# A minibinder against a Blastococcus RNA 2',3'-cyclic phosphodiesterase

The target was an RNA 2',3'-cyclic phosphodiesterase from Blastococcus, or possibly one domain of it. The site spanned several strands and their neighbouring helices and loops. The starting binder had 64 residues, forming one strand and three helices. All structures and binding effects here were computed, not measured, and may be mistaken.

Target sequence: MPGAPRWSAPHRWHLTLLFLGAVPDGCVAQLVAAGAPAVAGSPAMHLRLAGSGRFGPPRRPQVAWAGLEGDLEGLAALAARLTDAARALGLPVEDRPFRPHLTLGRWRPRQPADGSLTDRLAGYRGPAWPVRELRLLESRLGPDPAYEPLATWPIRTG

Starting binder: RKRDDEEGVITIELEAPNRKGLYKELGKIDPDVLERWEEEEEDDRREARLDILLEARLDEEDRR

Predicted complex (target, then binder):
């Protein structure tokens, strides 16, 4: 499809709640421990995929995404508690608006880009699902890439 | 135990289940979506930092 982004594989679709960047090895265990009370305080939340959009300049979009509906205030509060926990450990977390989304795909810098393709998903509304857990993940880049789970925090569902 | 050879990026994430409906809609937009995804699987991890930076840029460009 001309102008379409490079769509991410559906089995890899995820929502990034917090980006921490490089974390010193000695901090990972502390981060796991600090995350537990932040997550334990979270009420049950239901979310659904809903709507669509893009990031990047209007004439040269860079990221296509699906939006979210549901318990977004609870999700934002959870993200804020995790941010506070990370900052208390001395980890820099950028101060930015909470904009939960699911990345669907990305345009390459030199490809023709048709951002209006995301408008065809604007009416999509999926079924609701309970948020069951958060995962702490490490993504290694370079010639030998890897994607490794480091920890899981369960969230109440009832 | 040594991490100085290659550093990774750390994220906190949640999984989005119930993907089949949205996947079907993507197939209507771009029928080739299935054939491309296996070849580009690694790129999604590298782009996590880009999403955060682009959100800030989006705020500036889309203000009304």
């Amino acid at each position: 499809m001309p102008g379409a982004p490079r769509w991410s594989a559906p089995h890899r679709w995820h929502l990034t709640l917090l980006f921490l960047g490089a974390v010193p090895d000695g901090c990972v265990a502390q981060l796991v421990a600090a995350g537990a009370p932040a997550v334990a305080g979270s009420p049950a939340m239901h979310l659904r995929l809903a709507g669509s959009g893009r990031f990047g300049p209007p004439r040269r979009p860079q990221v296509a995404w699906a939006g979210l509906e549901g318990d977004l205030e609870g999700l934002a509060a959870l993200a804020a508690r995790l941010t506070d926990a990370a900052r208390a450990l001395g980890l820099p977390v950028e101060d930015r608006p909470f904009r939960p989304h699911l990345t669907l795909g990305r345009w390459r810098p030199r490809q023709p880009a048709d951002g209006s393709l995301t408008d065809r998903l604007a009416g999509y509304r999926g079924p609701a699902w309970p948020v069951r857990e958060l995962r702490l993940l490490e993504s290694r880049l370079g010639p030998d890439p890897a994607y490794e789970p480091l920890a899981t925090w369960p969230i109440r569902t009832g | 135990r040594k991490r100085d050879d290659e550093e990774g990026v750390i994220t906190i994430e949640l999984e989005a289940p119930n993907r089949k409906g949205l996947y079907k809609e993507l197939g209507k937009i771009d029928p080739d979506v299935l054939e491309r995804w296996e070849e580009e699987e690694e790129d999604d991890r590298r782009e996590a930092r880009l999403d955060i930076l682009l959100e800030a840029r989006l705020d500036e460009e889309d203000r009304r």

Each candidate was made from the running best and compared with it. Edits always refer to binder residues.

## The strand's flanks and the acidic loop

The first candidate combined Glu6→Lys with Glu15→Met, and computed binding stayed about level. Position 6, in the opening loop, went from grazing the target to making no steady contact. At the strand's end, Met15 lay against target Arg12 and His14, whereas glutamate had rested on target Arg135. Neither edit was kept.

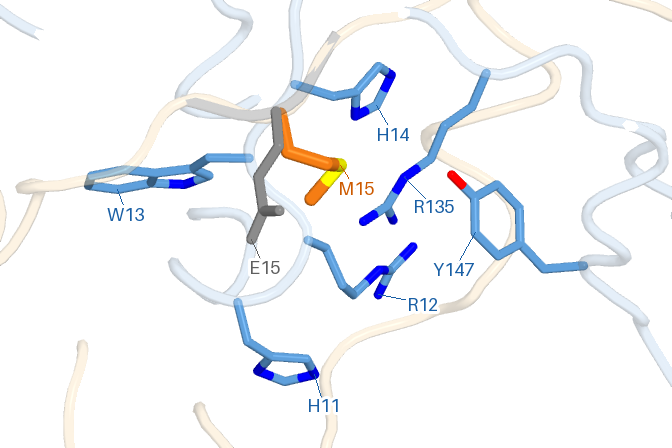
Glu15→Met near target Arg12, His14 and Arg135, with the old side chain gray, the new one orange and target residues blue. In every panel, a dashed line is a polar contact in that particular model; some don't hold up in repeat predictions, and the text doesn't count them.

Glu41→Asn, in the acidic loop between the second and third helices, was predicted to be harmless but no help. Glutamate had only brushed target His11 and Arg12, and asparagine found no lasting partner.

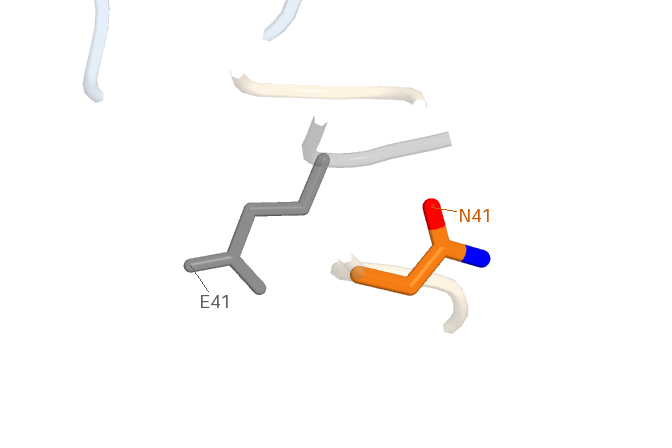
Glu41→Asn, with the old binder laid onto the new pose and no target residue close enough to draw.

Glu41→Ala also left predicted binding about unchanged. Alanine made no steady contact either, suggesting that neither charge nor size mattered much here. Glu41 stayed.

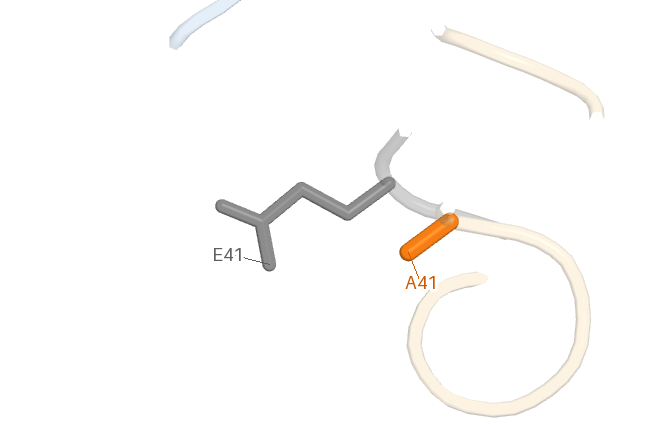
Glu41→Ala, with the old binder overlaid on the new pose and no target residue within drawing range.

## The later helices and the loops

With Glu47→Asp and Glu55→Tyr, both in the third helix, the predicted effect was neutral. Asp47 formed a salt bridge to target Arg106, where glutamate had had no steady contact. Tyr55 traded a hydrogen bond to target His101 for one to the backbone of target Arg99, and packed against both residues and target Phe55. The contacts did not explain the lack of gain, and the pair was dropped.

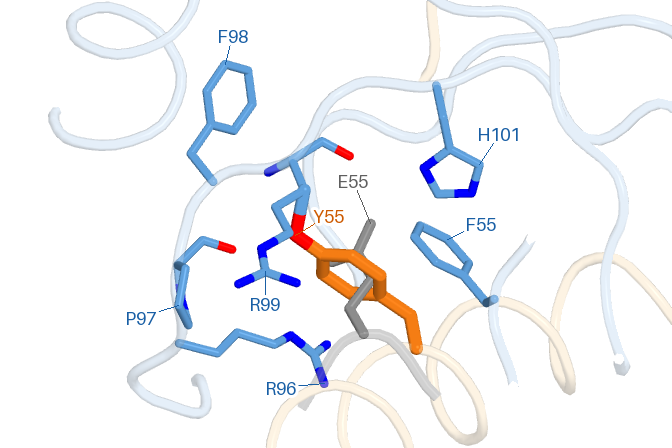
Glu55→Tyr beside target Phe55, Arg99 and His101.

Glu7→Tyr with Glu41→Asp was expected to bind about as well as the running best. Tyr7, like the glutamate before it, only skimmed the target. Asp41 gained a salt bridge to target Arg6 while binder Glu40 lost its own, so one acid may simply have replaced another. Both edits were set aside.

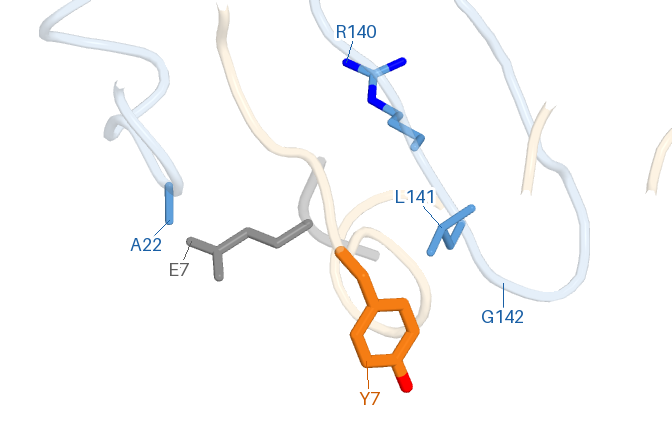
Glu7→Tyr near target Arg140, Leu141 and Gly142.

Val33→His and Ile52→Met together made little difference to computed binding. In the second helix, histidine kept valine's contact with target Trp7, added a hydrogen bond to its backbone and reached target Arg6. In the third, methionine gave up isoleucine's packing on target Phe19. A gain and a loss may have cancelled, and neither edit was retained.

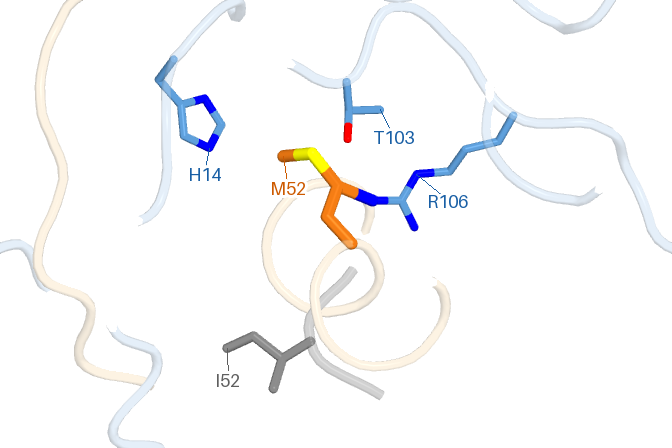
Ile52→Met with target His14, Thr103 and Arg106, the old binder laid onto the new pose.

Glu42→Arg with Asp43→Asn was predicted to be harmless, without benefit. Position 42 had no steady contact in either form, and Asn43 lost aspartate's salt bridge to target Arg6. That pairing in the acidic loop therefore looked dispensable. The starting design remained the running best.

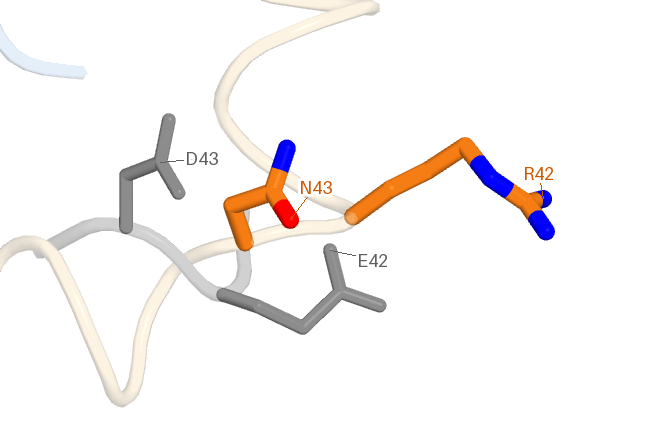
Asp43→Asn and Glu42→Arg, with the old binder overlaid on the new pose and no target residue near enough to draw.

## Around the first helix

The candidate with Leu22→Gly and Arg46→Met was expected to be a weaker binder. Leu22, in the first helix, had nestled among target Trp13, Leu104, Leu121 and Tyr124, whereas glycine hardly reached this hydrophobic cluster. Position 46, in the third helix, went from no steady contact to brushing target Pro145. Glycine removes a side chain and tends to loosen helices, making it the likelier cause, though it was not tried alone. Both edits were discarded.

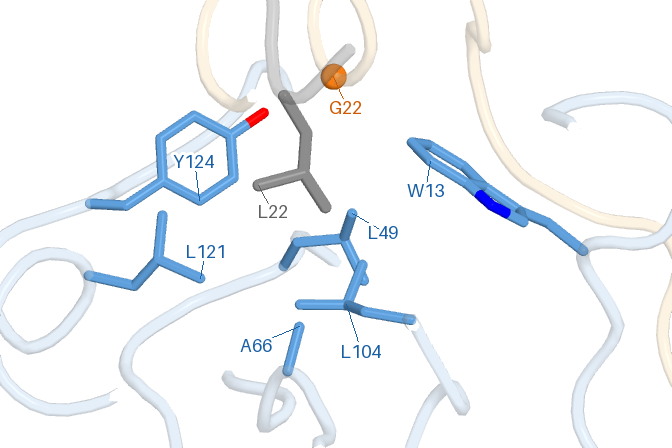
Leu22→Gly among target Trp13, Leu104, Leu121 and Tyr124.

For Tyr23→Phe, next along the helix, computed binding held steady. The ring still lay on target Pro10 and also met target Trp13, so the hydroxyl appeared unimportant. Tyrosine stayed.

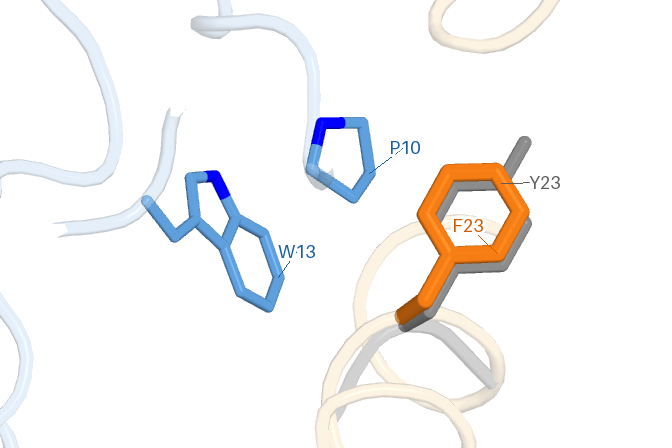
Tyr23→Phe beside target Pro10 and Trp13.

Arg19→Gln, in the loop before this helix, made computed binding go up. Arginine had packed on target Pro10 and Trp13 and hydrogen-bonded to the Pro10 backbone. Glutamine left Pro10, kept Trp13 and reached target Leu49. Nearby, binder Ala16 gained a backbone hydrogen bond to target Trp13, and binder Leu14 met target Leu47. A shorter, uncharged side chain probably suited these hydrophobic surroundings better. This candidate became the running best.

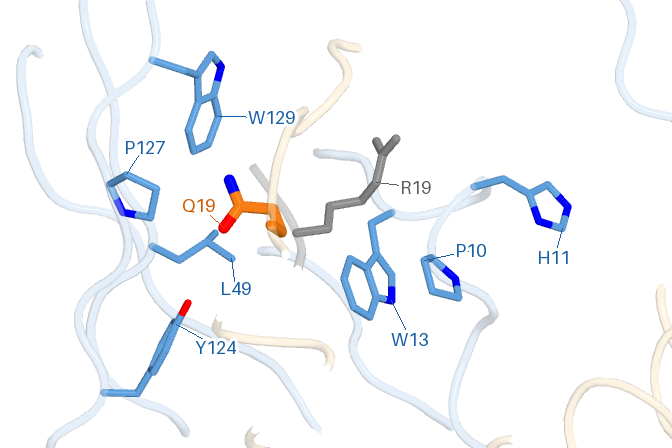
Arg19→Gln with target Pro10, Trp13 and Leu49.

## Along the paired strand

Glu7→Asp with Glu13→Met had no clear predicted effect. Position 7 still only grazed the loop around target Leu141. In the strand, Met13 preserved glutamate's packing on target His14 and Leu137 and its backbone hydrogen bond to target Arg135, which it now also leaned against. The acid thus seemed replaceable, though the edits were not adopted.

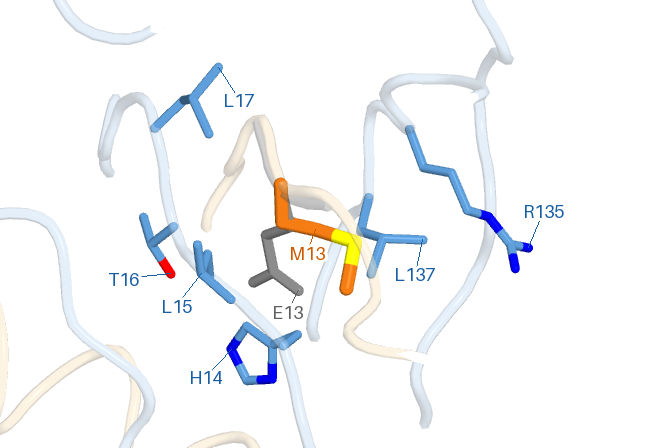
Glu13→Met near target His14, Arg135 and Leu137.

Glu13→Met, this time with Leu14→Ile, again left computed binding about the same. Met13 held on to target His14 and Leu137. Ile14 kept the backbone bond to target Leu15 and the packing on target Leu134, but exchanged side-chain contacts with target Leu15 and Leu47 for target Val131. Either aliphatic shape apparently fitted, and the running best was unchanged.

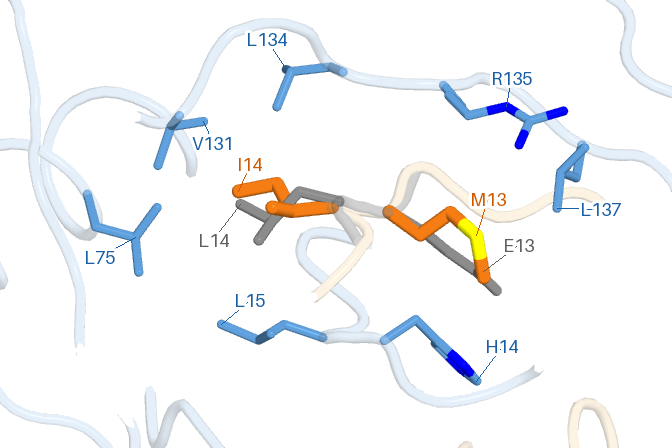
Leu14→Ile and Glu13→Met with target His14, Leu15, Val131, Leu134 and Leu137.

For Ile10→Leu with Arg49→Phe, the predicted effect was positive. In the strand, Leu10 retained isoleucine's backbone bonds and its packing on target Leu20, Val23, Leu136 and Glu138, and extended to target Leu150. In the third helix, Phe49 spread over target Ser139, Arg140 and Leu141, where arginine had met only Leu141. Fuller nonpolar packing, or removing a positive charge near target Arg140, could explain the gain, but neither edit was isolated. Both entered the running best.

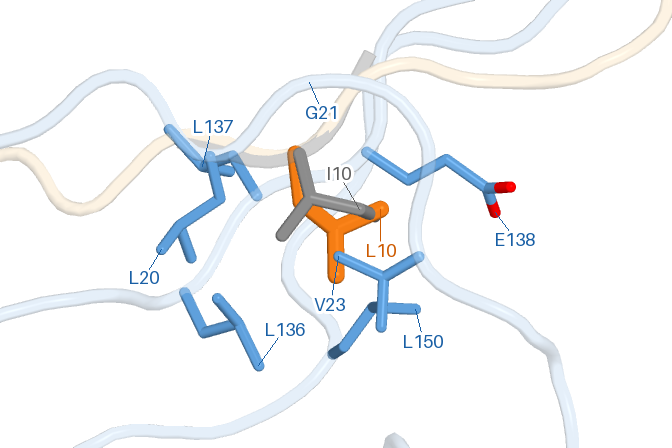
Ile10→Leu among target Leu20, Val23, Leu136, Glu138 and Leu150.

Glu13→Asn was predicted to be harmful. Asparagine kept the backbone bond to target Arg135 and hydrogen-bonded to target Thr16 instead of His14, but it no longer reached target Leu137. Since uncharged methionine had kept that contact and been tolerated, lost length seemed a better explanation than lost charge. Asparagine is also a poor strand former. Glu13 was retained.

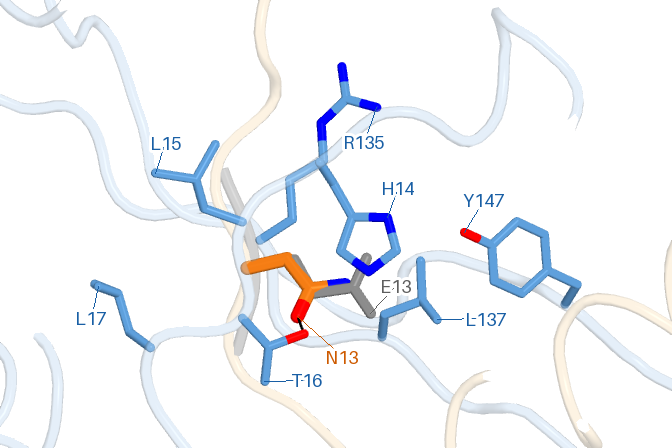
Glu13→Asn near target His14, Thr16, Arg135 and Leu137.

## The outer loops and the third helix

With Glu6→Asp and Leu50→Phe, computed binding went down. Asp6 settled against target Pro143, whereas glutamate had only brushed the nearby loop. In the third helix, Leu50 had packed on target Arg106, while phenylalanine lay against target Leu141 instead. The bulkier ring may have fitted less well, but the two effects could not be separated. Neither edit was kept.

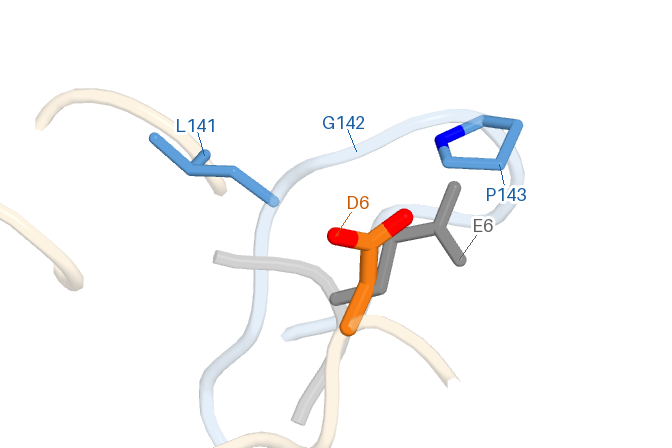
Glu6→Asp beside target Leu141, Gly142 and Pro143.

The predicted effect of Asp59→Val, in the tail after the third helix, was negative. Aspartate had no steady contact in the running best, and valine gained packing on target Phe55. However, binder Glu55 and Leu58 lost backbone hydrogen bonds to target Arg96, and binder Glu60 left target Pro97. The branched, hydrophobic residue may have pulled the tail out of position. Asp59 stayed.

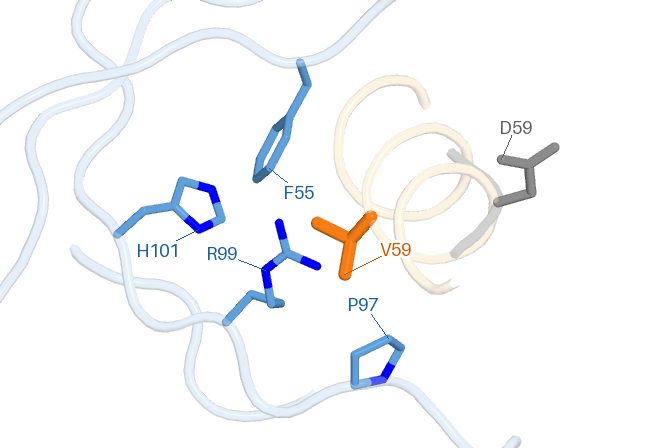
Asp59→Val with target Phe55, Pro97, Arg99 and His101, the old binder laid onto the new pose.

## The whole interface

The overall best design carried Ile10→Leu, Arg19→Gln and Arg49→Phe. It was expected to be a far stronger binder than the start, and its interface was modelled with confidence.

Final binder: RKRDDEEGVLTIELEAPNQKGLYKELGKIDPDVLERWEEEEEDDRREAFLDILLEARLDEEDRR

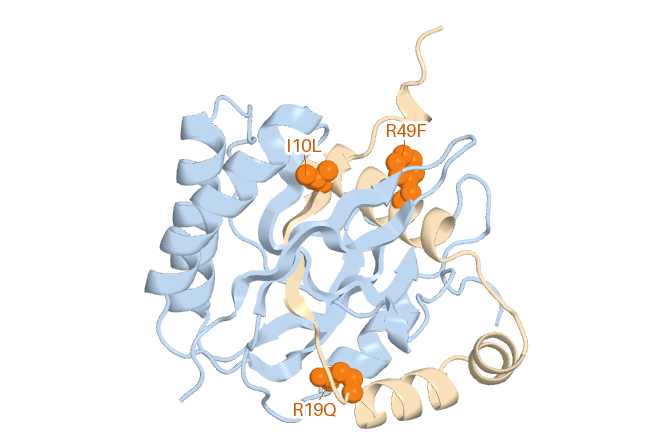
The final complex, with the target pale blue, the binder pale orange and side chains that differ from the start as orange spheres.

The predictions favored a binder strand, residues 9 to 14, paired by backbone hydrogen bonds with the target's strands on both sides. Aliphatic side chains at binder positions 10, 12 and 14 packed against target residues including Leu20, Leu82 and Leu134. Position 13 suited a side chain long enough to reach target Leu137, such as glutamate or methionine.

Around target Trp13, the predictions favored neutral glutamine at binder position 19, leucine at 22 and an aromatic ring at 23. They also favored Phe49 against target Ser139 to Leu141, at least alongside Leu10. Binder acids paired with target arginines, but edits at loop positions 41 to 43 changed little.

The predictions argued against asparagine at binder position 13 and valine at 59. Glycine at 22 and phenylalanine at 50 also looked worth avoiding, although each was tried only with a second edit.